# Mutating a minibinder against pyridoxamine 5'-phosphate oxidase

The target, pyridoxamine 5'-phosphate oxidase from Clostridiaceae: MDEIIKLFKENGFGFLATVDNGRPRVRPFGFMTWDKGKLYFCTNSTKKVYKQLLESPYIEYSTTSKDMITGRISGKVVFSDDKDKKELVLNSSELVKKLYKSSDNPIFKIFYIEHGTATISDLTGENSKEIEF

The starting binder, 70 residues long: MEEEFFEILREIRNSIDEGEVSDEVYSRLVELIKKIEDEELREIALDYLSDTKNARKAYKAAFFIMSYLD

A model of the two together, with the target as the first chain:
Amino acid sequence: MDEIIKLFKENGFGFLATVDNGRPRVRPFGFMTWDKGKLYFCTNSTKKVYKQLLESPYIEYSTTSKDMITGRISGKVVFSDDKDKKELVLNSSELVKKLYKSSDNPIFKIFYIEHGTATISDLTGENSKEIEF
Amino acid sequence: MEEEFFEILREIRNSIDEGEVSDEVYSRLVELIKKIEDEELREIALDYLSDTKNARKAYKAAFFIMSYLD
Repeated sequence: MDEIIKLFKENGFGFLATVDNGRPRVRPFGFMTWDKGKLYFCTNSTKKVYKQLLESPYIEYSTTSKDMITGRISGKVVFSDDKDKKELVLNSSELVKKLYKSSDNPIFKIFYIEHGTATISDLTGENSKEIEF
Repeated sequence: MEEEFFEILREIRNSIDEGEVSDEVYSRLVELIKKIEDEELREIALDYLSDTKNARKAYKAAFFIMSYLD
């Protein structure tokens, strides 16, 4: 997990896959932070991705580094109303904080993955690792 | 606009080890941001990048815009 979290922090952004009425959707998406075994993301309650996750809470997040190292994580998301965690996530990104201004903003939503599958691989495939967490 | 944005993103990513983007890349990014219809997003991105050619900040701003616009 430490290796994958380092990759996600260094890249900061990737792509999030969701399900929409049985069809795949994907968009650019930011990883926010790792805290106490949870991978945190955020969204806006007015976005399609928010509605998709409420209906089907399964994701895969993928990012590929400049050196062509790819990290993937899949699992079930859990939305959180915890004010301390909303503050933690808000403060993890200068741009997110500028956009929402306060963790009390009613459209600012956070979610996390606690359990799932994580992979890291390179161009050769020889150094691939898969971890359940 | 999407095609041009990916080109700029690639150039920014290649500049991260150098610390700054070129004046040309910075100007092209700013011009694309000015075309964003969402006024609040446009202002946030321009403010975030004001007076800096830091390559990591430029990369974050470009990706943030892409993420927000779907």

The site combined target strand residues F13, G14 and P28 with a helical patch, where greasy L95, V96 and L99 lay beside charged E94 and K98. Binder helices 3 and 4 covered this surface, while helix 1 reached target K66.

All structures and binding effects here were computed, not measured. Each variant was made from the template, the best design up to that point.

## K to S at position 60

With this mutation, predicted association was about on par with the template. Both side chains rested against target F13 from helix 4, suggesting that the contact needed neither lysine's length nor its charge. The template kept K60.

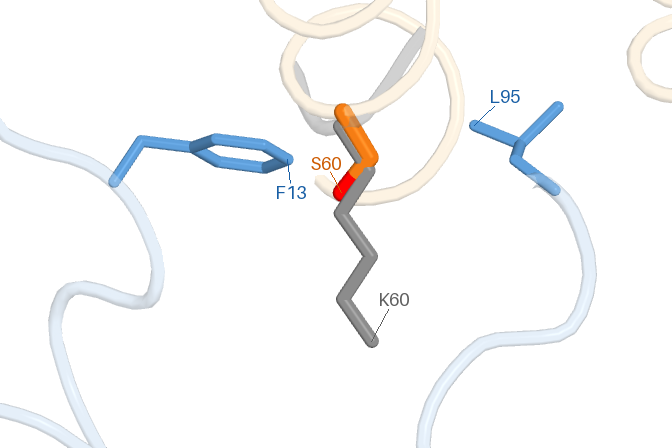
K to S at position 60 beside target F13 and L95, with the old side chain gray, the new one orange and target residues blue. Dashes in these pictures mark polar contacts in a single prediction; the discussion ignores those that don't recur across predictions.

## F to M at position 63

The modelled complex formed about as readily after this helix 4 mutation. Phenylalanine had touched target F13, G14, F15 and P28, whereas methionine reached only F13, and binder R13 lost a hydrogen bond. The contacts did not explain why this cost so little. Binder F63 stayed.

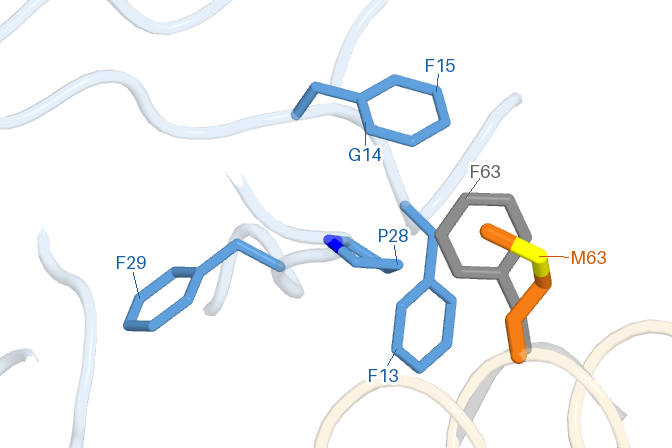
F to M at position 63, with target F13, G14, F15 and P28.

## D to Y at position 17

This mutation was predicted to be roughly neutral and was not kept. In helix 1, tyrosine traded a salt bridge to target K66 for packing against it and a hydrogen bond to target D67, apparently an even exchange.

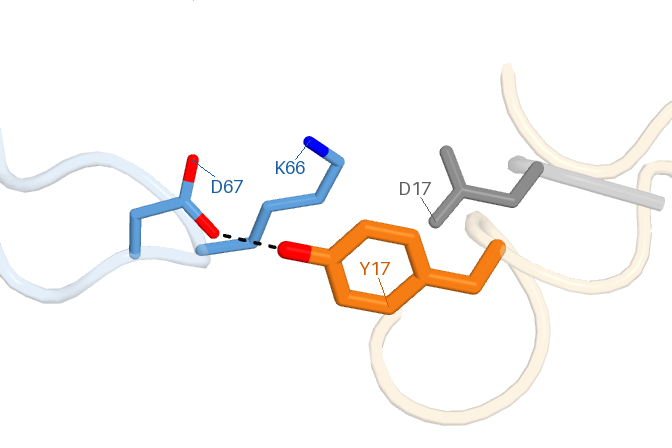
D to Y at position 17, with target K66 and D67.

## F to W at position 64

This variant was much like the template in computed binding. The larger ring on helix 4 still met target L95 and L99 but lost V96, so extra bulk seemed to offer nothing. Phenylalanine remained.

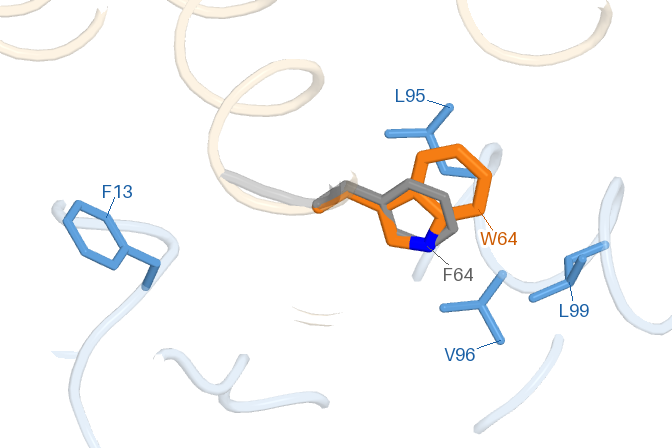
F to W at position 64, with target L95, V96 and L99.

## F to L at position 64 and S to L at position 67

Predicted association was strongly disfavored, and the pair was dropped. On helix 4, F64 had covered the target's greasy patch and S67 had hydrogen-bonded to the backbone of target P28. Leucine offers neither a ring nor a hydroxyl, but the variant could not be placed reliably, leaving the cause uncertain.

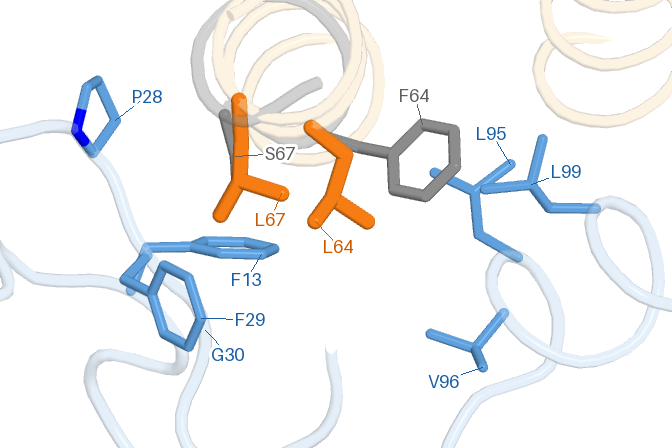
F to L at position 64 and S to L at position 67, with target P28, L95, V96 and L99.

## I to A at position 44

The modelled complex formed far more readily, and this variant became the template. Alanine in helix 3 still touched target K98 and L99. Binder D47 and Y48 gained packing against target K98, and binder Y68 gained a hydrogen bond to target N44.

The smaller side chain may have let the helix settle closer. That apparently outweighed losing binder R13's hydrogen bonds to the target backbone and binder E40's salt bridge to target K101.

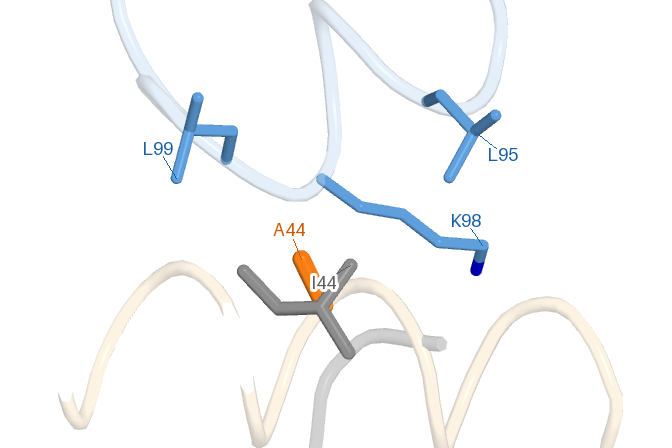
I to A at position 44, with target L95, K98 and L99.

## I to F at position 16 and L to K at position 41

This pair was a predicted loss and was set aside. F16 in helix 1 made no stable target contact, while K41 in helix 3 approached target K47, possibly repelling it. Binder S67 and Y68 also lost their hydrogen bonds to target P28 and N44.

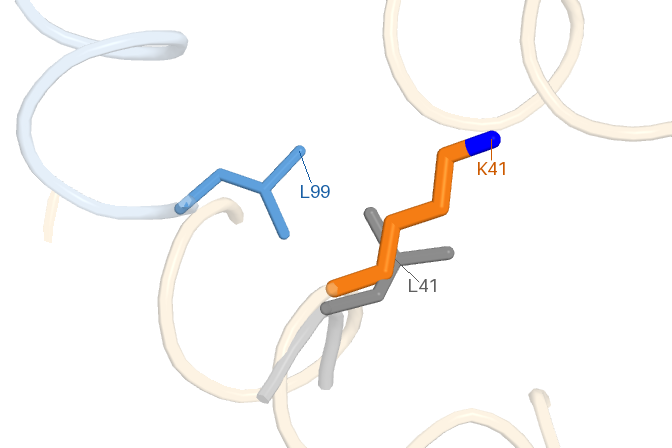
L to K at position 41, with target L99.

## E to F at position 40 and F to I at position 63

This variant was a weaker predicted binder, so the template stood. Position 40 in helix 3 only grazed target L99 either way. Isoleucine at 63 kept target F13 but lost F15 and P28, a doubtful explanation by itself, since methionine had shed similar contacts harmlessly.

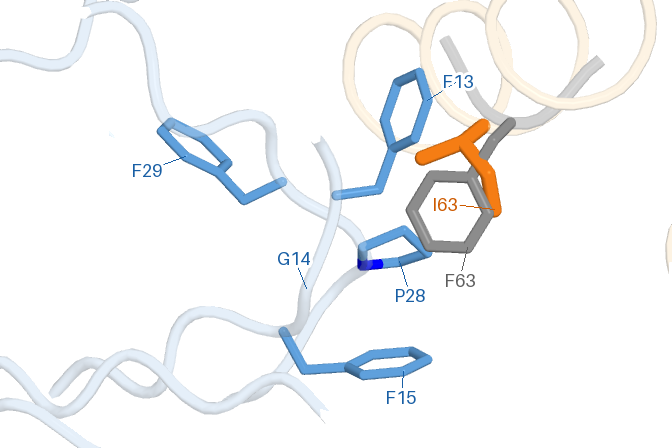
F to I at position 63, with target F13, F15 and P28.

## L to Y at position 41 and K to Y at position 57

Computed association was disfavored, and neither tyrosine was kept. Binder Y41 now leaned on target L99, while Y57 in helix 4, like the lysine, hardly reached target E94. Binder F64 lost target V96 and binder S67 lost its hydrogen bond, suggesting that helix 4 had shifted.

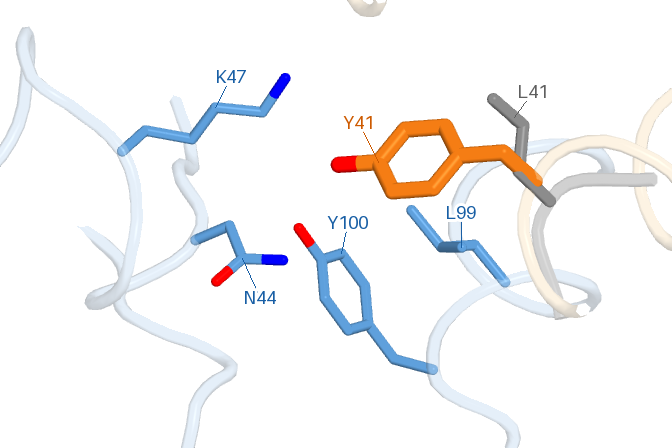
L to Y at position 41, with target N44, K47, L99 and Y100.

## D to Q at position 47 and F to W at position 64

The modelled complex formed far less readily, and the pair was discarded. Glutamine in helix 3 gave up the salt bridge to target K98, while tryptophan retained target L95, V96 and L99. The lost charge pairing was a plausible cause, although tryptophan had been tested alone only on the earlier template.

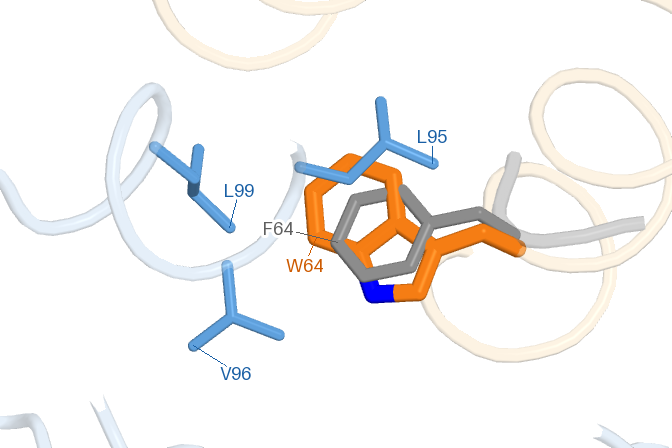
F to W at position 64, with target L95, V96 and L99.

## A to Y at position 61 and D to T at position 70

These mutations were a large predicted loss and were rejected. A61 in helix 4 had skimmed target L95, and the binder's terminal D70 had rested on target R27. Tyrosine might have crowded the interface, but no trustworthy bound structure emerged to check this.

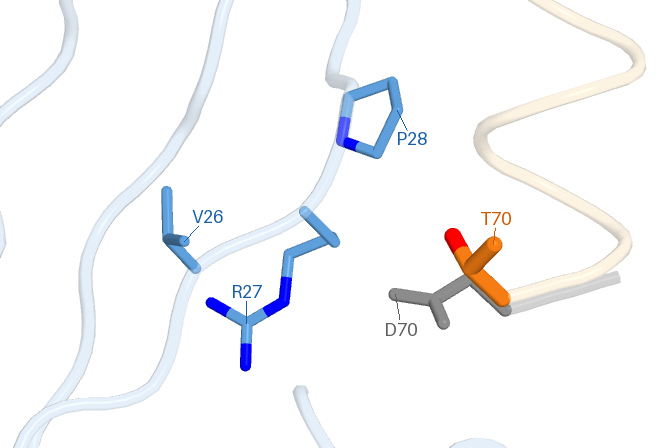
D to T at position 70, with target V26, R27 and P28.

## A to N at position 45 and M to L at position 66

This variant was a stronger predicted binder and became the template. Before and after, position 45 in helix 3 only brushed target L95, as position 66 in helix 4 did target P28. The contacts neither explained the gain nor singled out either mutation.

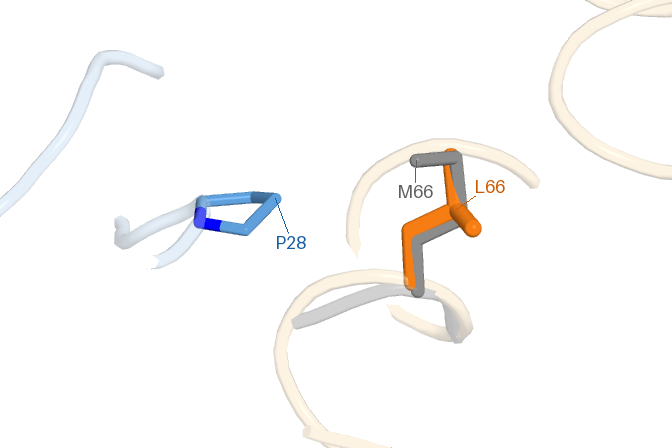
M to L at position 66, with target P28.

## Y to E at position 48 and F to L at position 63

Predicted association was strongly disfavored, so both rings stayed. Glutamate in helix 3 formed a salt bridge with target K98 but lost tyrosine's packing against target E94 and K98. Leucine kept only target F13, and binder S67 lost its hydrogen bond. The new charge pair apparently could not offset these losses.

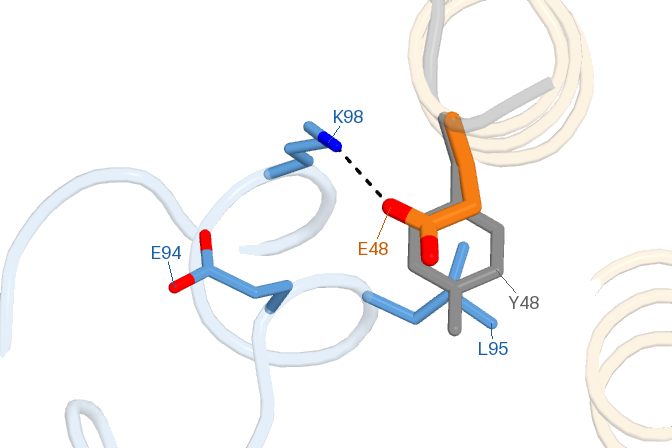
Y to E at position 48, with target E94, L95 and K98.

## D to S at position 70

The modelled complex formed more readily, and serine joined the template. At the binder's tail, it still lay against target R27 but lacked aspartate's salt bridge. Exposed salt bridges often contribute little, though the contacts did not explain an actual gain.

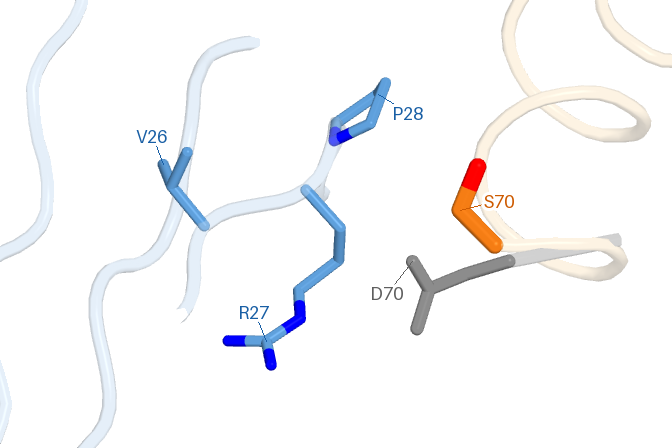
D to S at position 70, with target V26, R27 and P28.

## E to H at position 40 and L to W at position 41

This pair was a large computed loss and was left behind. Binder H40 scarcely met the target. Binder W41 pressed against target L99, while binder Y68 lost both that contact and its hydrogen bond to target N44. Tryptophan may have displaced it.

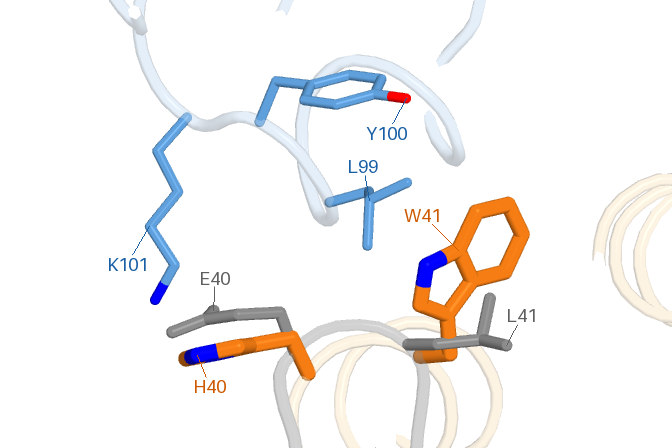
E to H at position 40 and L to W at position 41, with target L99, Y100 and K101.

## I to L at position 16 and E to K at position 39

This variant resembled the template in predicted binding and was not adopted. Neither position, in helices 1 and 3 respectively, held a lasting target contact before or after, which probably explained the indifference.

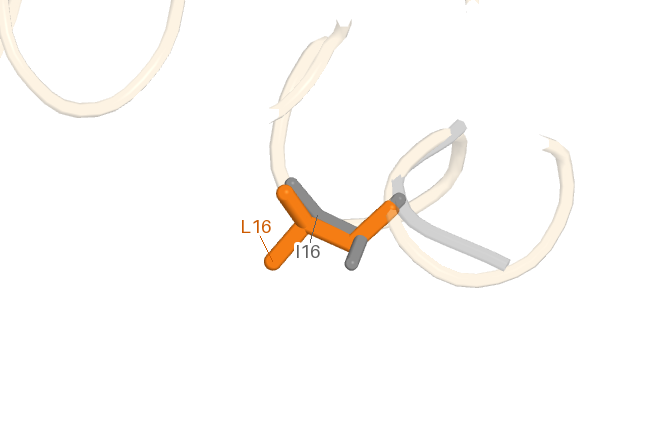
I to L at position 16, with no target residue close enough to draw.

## F to Y at position 64

Predicted association was disfavored, and phenylalanine stayed. Tyrosine touched the same target residues, L95, V96 and L99, so the contacts gave no explanation. Its hydroxyl may have been costly to bury in such greasy surroundings.

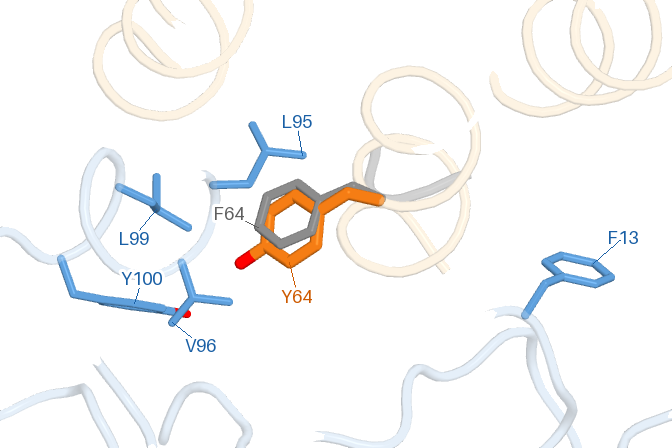
F to Y at position 64, with target L95, V96, L99 and Y100.

## The resulting design

The best design carried I to A at position 44, A to N at 45, M to L at 66 and D to S at 70. Its predicted binding was far better than the starting binder's, with a confidently modelled interface.

Its sequence: MEEEFFEILREIRNSIDEGEVSDEVYSRLVELIKKIEDEELREANLDYLSDTKNARKAYKAAFFILSYLS

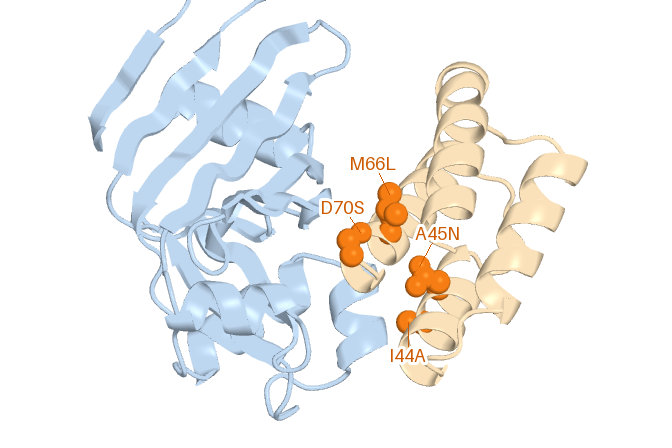
The final complex, with the target pale blue, the binder pale orange and the mutated side chains as orange spheres.

## What this target wants

Against the target's helical patch, the predictions favor a small alanine at binder position 44 and phenylalanine at 64, where tryptophan alone was tolerated but tyrosine hurt. They also support keeping binder D47 paired with target K98 and binder Y48 lying across target E94, L95 and K98, although both were changed only in double mutants.

Along the target's strands, the favored binder placed F63 against F13 and P28, with methionine an acceptable substitute in the starting design. Binder S67 and Y68 supplied hydrogen bonds to target P28, N44 and K47. Serine was preferred over aspartate at 70, and binder N45 and L66 helped as a pair.

The predictions argue against bulky or positive residues at 41, a large ring at 61, and isoleucine or leucine at 63, though all of this evidence came from paired mutations. New contacts were no guarantee of progress: several variants gained one, disturbed the hydrogen bonds of binder S67 or Y68, and fared worse.